Substitutions in a minibinder against inosine/xanthosine triphosphatase

The target is a bacterial inosine/xanthosine triphosphatase.

Target sequence: MPEQPFGSEETRAGARNRVANARLAQPNADFWVAIEAGIDDDSTFSWVVIESASQRGEARSATLPLPDVILEQVRAGEALGPVMSQYTGIDQIGRKEGAIGVFTGGRLTRSSVYHQAVVLALSPFHNAIYR

Starting binder sequence: MSDDDDDRTIRIILESSDGRVTPLEVVVDADGRLVALLPRRDDRDPALSDLMQGLARALAQLLPDRPVIEFED

A model of the two together, with the target as the first chain:
Amino acid sequence: MPEQPFGSEETRAGARNRVANARLAQPNADFWVAIEAGIDDDSTFSWVVIESASQRGEARSATLPLPDVILEQVRAGEALGPVMSQYTGIDQIGRKEGAIGVFTGGRLTRSSVYHQAVVLALSPFHNAIYR
Amino acid sequence: MSDDDDDRTIRIILESSDGRVTPLEVVVDADGRLVALLPRRDDRDPALSDLMQGLARALAQLLPDRPVIEFED
């Protein structure tokens, strides 16, 4: 399986699998949360999955368009982080702002994008209409 | 003794990017206010730290008045 999923459904399945792993590893918890980054066509995004014992909430993040030069290398099997570092000159970009921070000029951060996705994923847990 | 006896600890399990699991404890008081979130980040996993920060911010918005969470930039 590639380290980075391609397509929304593969990415969501990856996030669900991470939650399943967390539940098996630590079954005595109130919630299990995971995120999986993926690429679809010309963009990168993530899926957040949040589970309780009886419910699941999940959401896809906003997407970030990627330059063709980066997409070509990622489609060829390169990991997005190293490719980004190469083209930006920013060493270890995955340990800093990630693609989102660099390409938005710092107007968004990875944590701000995850924040939005988490808010959406939490909706089933605090709104009774989802039941 | 205040409302400490009525505080709830919510245990959340996060999966890190390398497949390890990391517990996150969220303490809420009797009024539903977020009192503590521990840990706030994991320096060895920047993506997990960003997820923790996003989760903390989301929880601060969903709880009543006066969030007690301080975010690191």

All structures and outcomes here come from computational prediction, and none has been measured in an assay.

1. Are R8F, R11K and E15R, all in the binder's first strand, bad news for predicted binding? Yes, very bad. Lys11 keeps the backbone pairing with target Asp30 and Phe31 but loses the arginine's hydrogen bonds to target Gln26 and Asn28. Arg15 replaces a salt bridge to target Arg18 with a like charge, which may repel it. Position 8 makes no steady contact either way. The starting design remains the parent, meaning the best design so far.

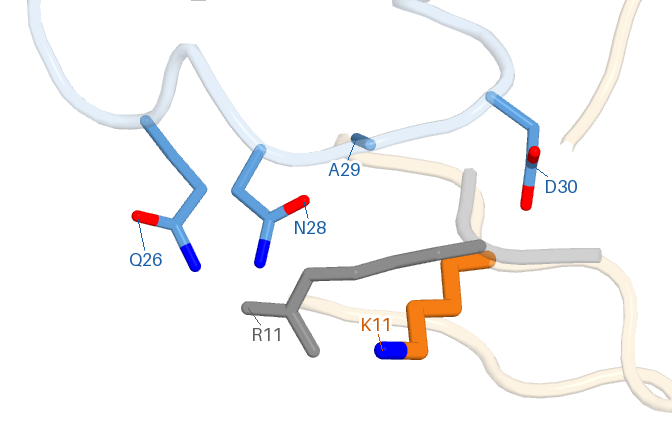
R11K beside target Gln26, Asn28, Ala29 and Asp30, with the old side chain gray, the new one orange and target residues blue. Dashes in these pictures mark polar contacts in a single prediction; the discussion ignores those that don't recur across predictions.

2. Is the mutant with I12M, A47G and A58E worth pursuing? No, it is predicted to bind worse. Met12 keeps the strand's contacts with target Phe31 and Val33. In the binder's helix, Gly47 gains a backbone hydrogen bond to target Arg95, and Glu58 bonds to target His115. However, Glu58 also sets a charge against target Val118 and Val119, which probably suit alanine better. The binder shifts, and its Arg11 loses both side-chain hydrogen bonds.

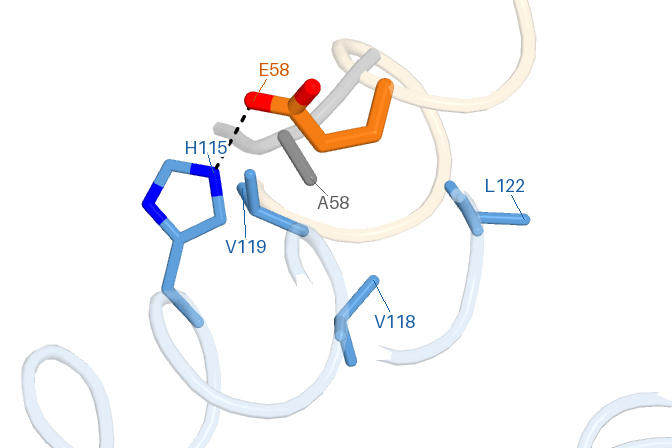
A58E with target His115, Val118, Val119 and Leu122.

3. Is the predicted effect of the helix substitutions P46Q and L51V positive, negative or null? Negative. Where proline rested on target Arg95, Gln46 bonds to its backbone and touches target Lys96. Val51 keeps target Ile35 but exchanges Val33 for Tyr114, so a side chain branched near the backbone may fit this hydrophobic patch less well than leucine. Binder Arg11 again loses its side-chain hydrogen bonds.

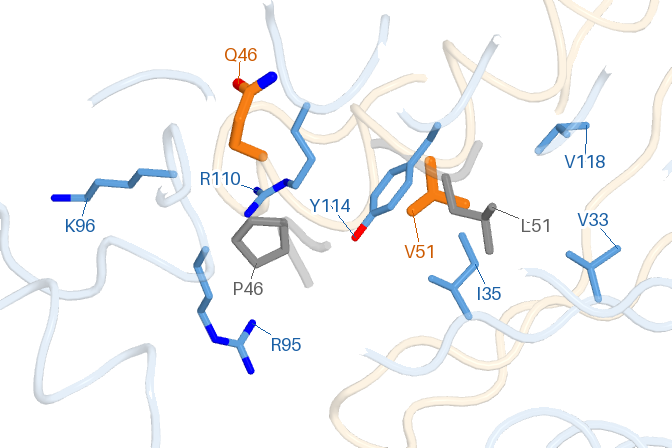
L51V and P46Q among target Val33, Ile35, Arg95, Lys96, Arg110, Tyr114 and Val118.

4. Would L14F, G54I and L62V hurt how the binder sticks? Yes, they are predicted to hurt. On the strand, Phe14 adds target Ile35 to its Val33 contact. In the helix, Ile54 presses against target Ser111 and His115, which glycine only grazed, and Val62 adds target Phe125 to Leu122 and His126. The extra bulk may disturb the helix's seating, since binder Asp50 no longer lies against target Arg110.

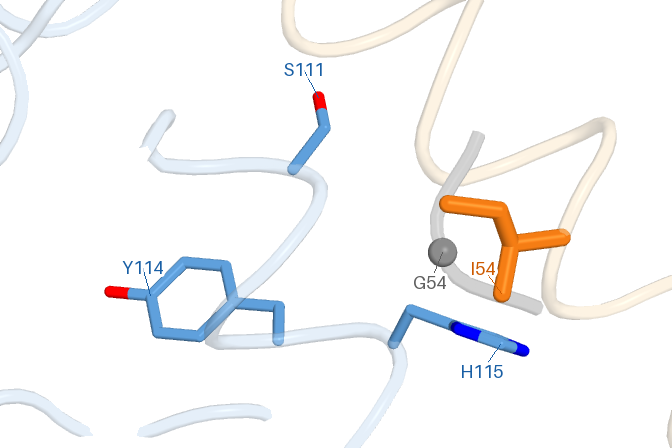
G54I facing target Ser111, Tyr114 and His115.

5. Consider R11K, G19T and D50Y. Do they raise, lower or preserve predicted binding? They lower it. Lys11 again lacks the bonds to target Gln26 and Asn28, suggesting that arginine's branched tip matters. Thr19, in the second strand, loses glycine's faint contact with target Arg18. In the helix, Tyr50 spreads onto target Lys96 and Glu97 but gives up the salt bridge to Arg110.

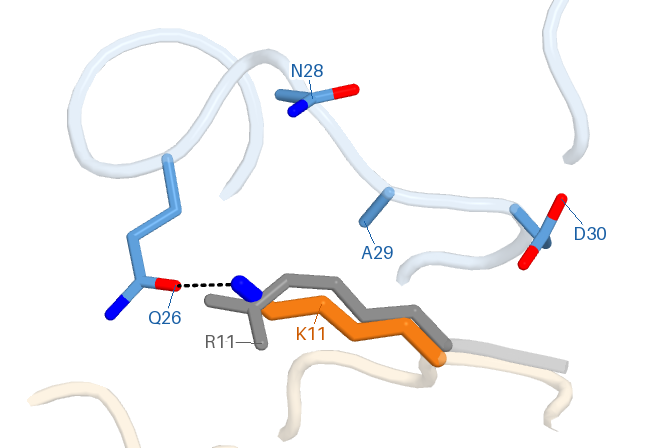
R11K near target Gln26, Asn28, Ala29 and Asp30.

6. Are I13L and D50S bad news for the binder? No, they are predicted to be good news, and this mutant becomes the parent. Leu13 makes the same contacts as isoleucine, with target Gln26, Ala29 and Trp32. Ser50 loses the salt bridge but still touches target Arg110, Ser111 and Tyr114. Nearby, binder Pro46 now meets target Lys96, and binder Ala47 meets Arg110. A smaller, neutral residue may let this end of the helix settle closer, though neither substitution is tested alone.

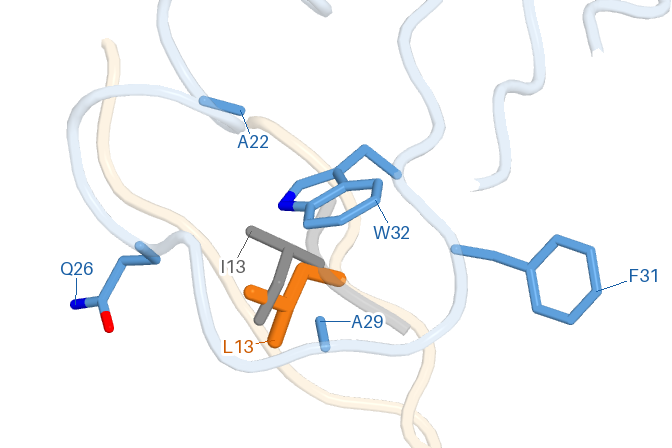
I13L among target Ala22, Gln26, Ala29, Phe31 and Trp32.

7. Is the mutant with L13I, S16A and D65S worth pursuing? Yes, it is predicted to bind better, and all three substitutions are carried forward. The restored Ile13 keeps the same target partners. Ala16, at the end of the first strand, makes a backbone hydrogen bond to target Arg18, which the parent's serine scarcely reached. Loop position 65 has no steady contact before or after. The new bond could help, but the gain belongs to the set.

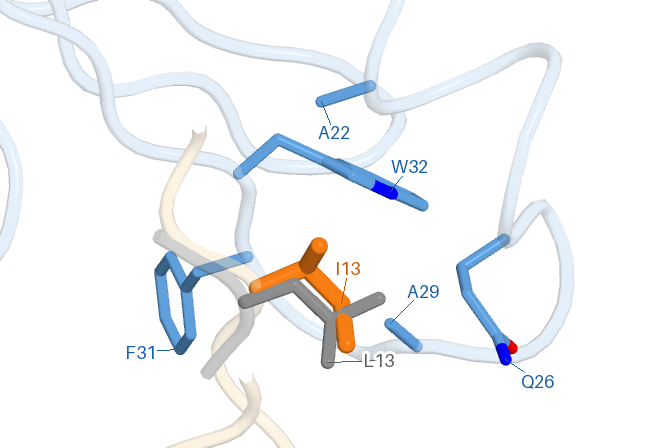
L13I among target Ala22, Gln26, Ala29, Phe31 and Trp32.

8. Is the predicted effect of R11Y and A16R on affinity positive, negative or null? Strongly negative. The mutant has no reliable placement on the target, so the explanation must come from the parent. There, binder Arg11 bonds to the backbone of target Asn28, which tyrosine may be unable to copy. Arginine at 16 would also bring a bulky positive group close to target Arg18.

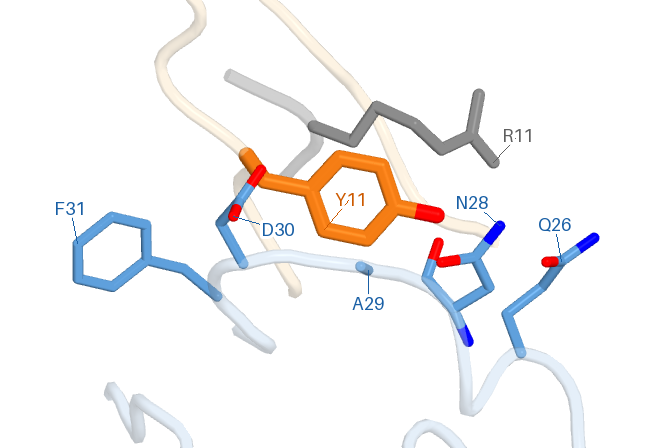
R11Y laid onto the parent's pose, with target Gln26, Asn28, Ala29, Asp30 and Phe31.

9. Would E15V and Q61E hurt binding? No, the prediction shows no real effect, and the parent stays. Val15 loses the salt bridge but still lies against target Arg18, keeps the backbone pairing with Val33 and adds contact with Ala34. Valine suits strands, and its hydrophobic contact may make up for the lost charge pair. In the helix, Glu61 preserves glutamine's hydrogen bond to target His115.

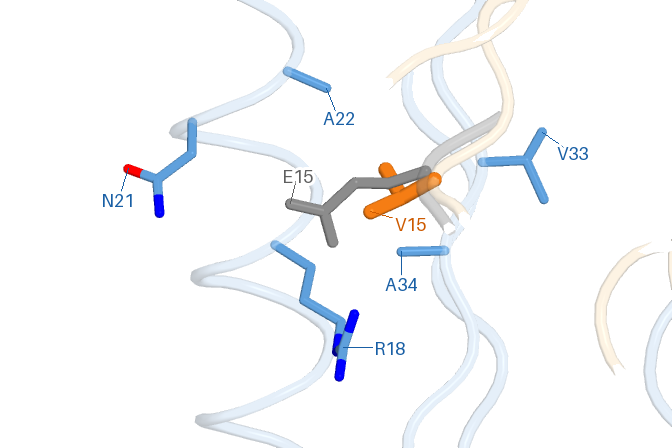
E15V with target Arg18, Asn21, Ala22, Val33 and Ala34.

10. Consider I13F, E15K and Q61R. Do they raise, lower or preserve predicted binding? They lower it sharply, and no dependable arrangement of the complex emerges. Phenylalanine may be too large for the space Ile13 fills beside target Gln26, Ala29 and Trp32. Lys15 would face target Arg18 with a like charge, and Arg61 may not reproduce the bond to target His115. Any of these could contribute.

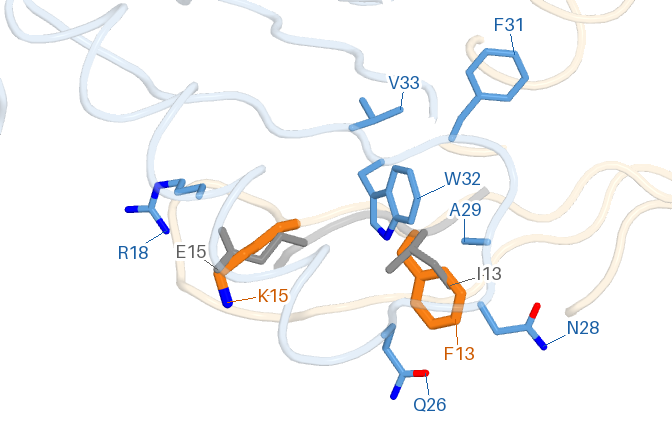
I13F and E15K with target Arg18, Gln26, Asn28, Ala29, Phe31, Trp32 and Val33.

11. Are I13L, S49D and R66I bad news for predicted binding? Yes, very bad. Leu13 keeps isoleucine's partners, helix position 49 stays clear of the target, and loop residue Ile66 gains contact with target His126. Elsewhere, binder Leu51 trades target Val33 and Ala34 for Tyr114, and binder Gln53 leaves target Ser111. These changes suggest a less favorable helix position but do not explain so large a drop.

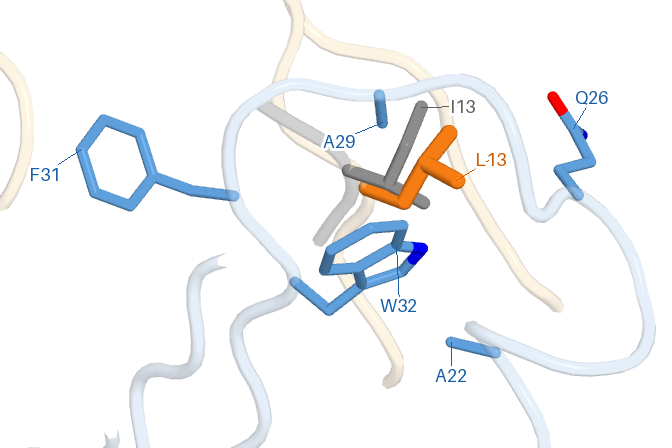
I13L beside target Ala22, Gln26, Ala29, Phe31 and Trp32.

12. Is the mutant with E15D and S50D worth pursuing? No, it is predicted to bind worse. Asp15 retains the salt bridge to target Arg18 and adds backbone pairing with Ile35, although aspartate generally favors strands less than glutamate does. Asp50 touches only target Ser111, losing serine's contacts with Arg110 and Tyr114, and its original salt bridge does not return. This fits a preference for serine at 50 without isolating it.

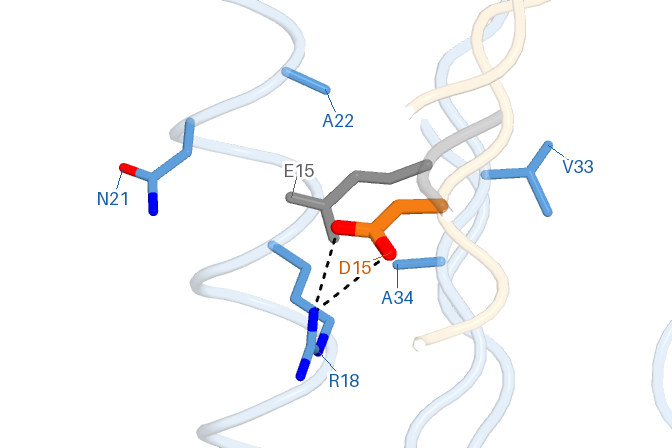
E15D with target Arg18, Asn21, Ala22, Val33 and Ala34.

13. Is the predicted effect of E15V and A47Q positive, negative or null? Essentially null, so neither is kept. Val15 again exchanges the salt bridge for contact with target Ala34. Where alanine touched target Arg110, the longer Gln47 reaches Ile35 and forms a hydrogen bond with Tyr114. With two level results, the salt bridge from position 15 looks dispensable when valine takes its place.

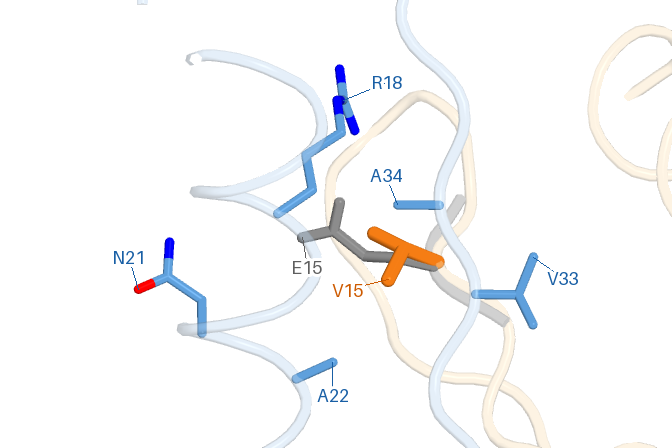
E15V beside target Arg18, Asn21, Ala22, Val33 and Ala34.

14. Would I13L, E15V and L37Q hurt how the binder sticks? Yes, they are predicted to hurt. Leu13 keeps the usual contacts, while Val15 loses the salt bridge and touches target Arg18, Ala22 and Ala34. Position 37, in the third strand, has no steady target contact. Because E15V is tolerated in other mutants, suspicion falls on leucine's shape at 13 or on an effect of polar Gln37 within the binder. The contacts do not settle it.

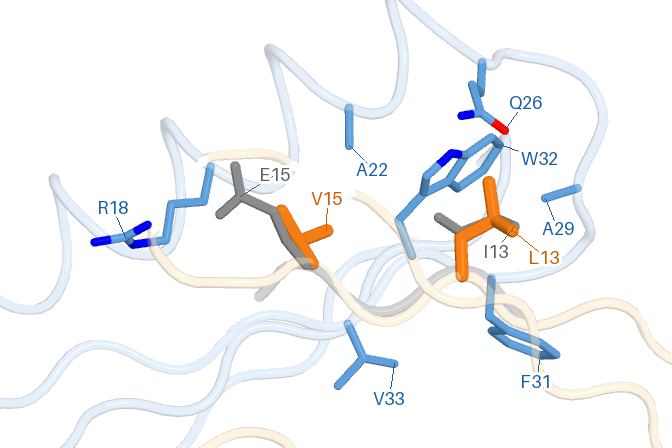
I13L and E15V with target Arg18, Ala22, Gln26, Ala29, Phe31, Trp32 and Val33.

15. Consider E15A, L51I and L62S. Do they raise, lower or preserve predicted binding? They lower it greatly. Ala15 loses the salt bridge without gaining valine's contact with target Ala34. Ile51 swaps target Val33 and Ala34 for Tyr114, much as Val51 does. Small, polar Ser62 touches target Leu122 but leaves His126. Binder Arg11 also loses its bond to target Asn28, so both strand and helix may be loosened.

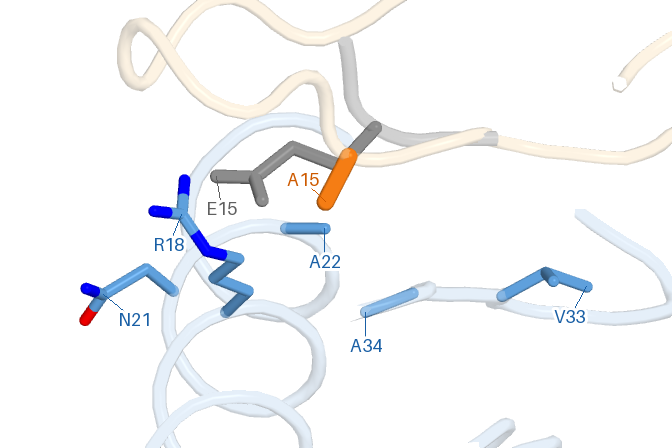
E15A with target Arg18, Asn21, Ala22, Val33 and Ala34.

16. Are L14P, S17A and R57I bad news for the binder? Yes, predicted binding falls steeply. Like leucine, Pro14 only brushes target Val33, but proline lacks a backbone NH and may distort the strand that pairs with the target. Loop residue Ala17 loses serine's backbone hydrogen bond to target Arg18. In the helix, Ile57 keeps arginine's contact with target His115, so it shows no obvious loss of its own.

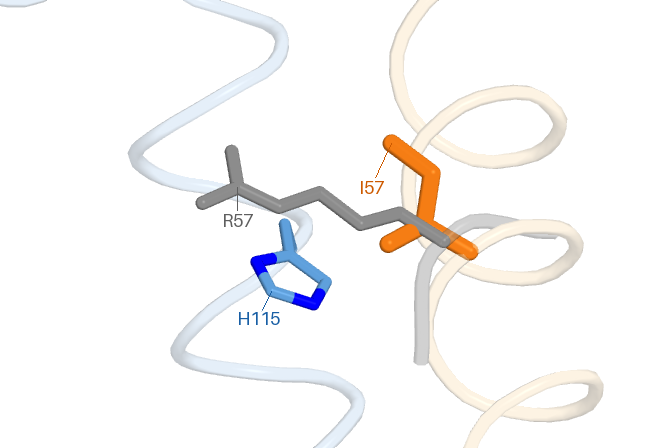
R57I against target His115.

17. Is the mutant with V21R and Q61E worth pursuing? Not for binding, which is predicted to be about the same, so the parent stays. On the second strand, Arg21 touches target Ala22 and Ala25 just as valine does, perhaps through the hydrocarbon part of its side chain. Glu61 again holds the hydrogen bond to target His115. Binder Arg11 loses its bond to target Asn28 with no net penalty, so that bond alone seems not to be essential.

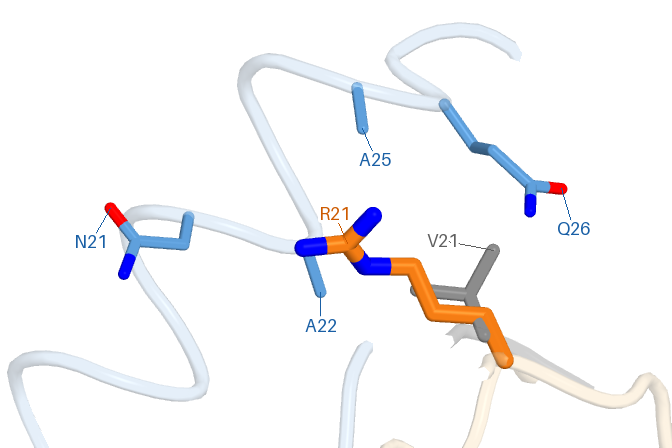
V21R with target Asn21, Ala22, Ala25 and Gln26.

18. Is the predicted effect of I13V and Q61H on affinity positive, negative or null? Negative. Val13 retains isoleucine's partners but has one carbon fewer and may fill the space beside target Trp32 less completely. His61 hardly reaches target His115 and loses the hydrogen bond that both glutamine and glutamate make. Either could account for the decline.

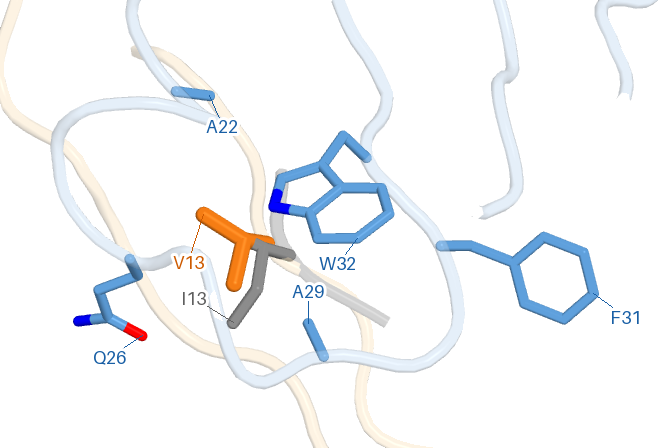
I13V among target Ala22, Gln26, Ala29, Phe31 and Trp32.

The best design overall is mutant 7, which carries S16A, D50S and D65S relative to the start. It is predicted to bind better than the starting design, and its interface is modelled with confidence.

Final binder sequence: MSDDDDDRTIRIILEASDGRVTPLEVVVDADGRLVALLPRRDDRDPALSSLMQGLARALAQLLPSRPVIEFED

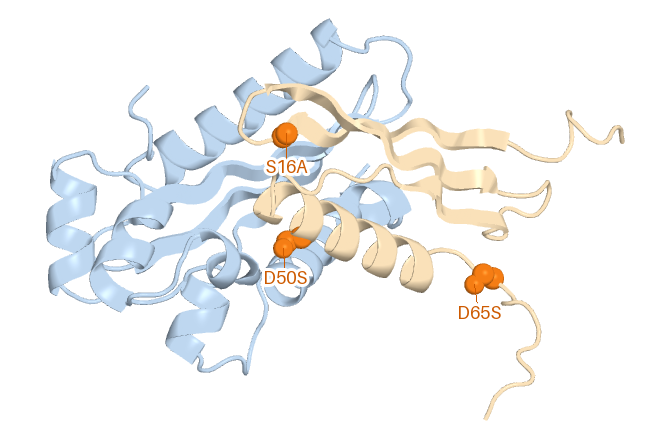
The final complex, with the target pale blue, the binder pale orange and side chains that differ from the start as orange spheres.

The predictions favor a binder whose first strand pairs with the target's backbone from Asp30 to Val33 while a helix lies along the target's Arg110 to His126. Since the substitutions come in groups, the preferences at single positions are inferences.

On the binder's strand, the predictions favor arginine at 11, by the target's Asn28 loop, and isoleucine at 13, against target Trp32. Glutamate or valine suits position 15, and Ala16 and Ser17 offer backbone hydrogen bonds to target Arg18. Position 21 accepts valine or arginine. On the helix, the favored residues are a small, neutral serine at 50, leucine at 51 for target Val33 to Ile35, glutamine or glutamate at 61 for target His115, and leucine at 62 for target His126.

The predictions argue against positive charge at binder positions 15 and 16, proline in the pairing strand, an aromatic ring at 13, valine or isoleucine at 51, bulk at 54 and charge at 58. Extra contacts and salt bridges do not by themselves improve predicted binding, and the fit of the strand and helix appears to matter more.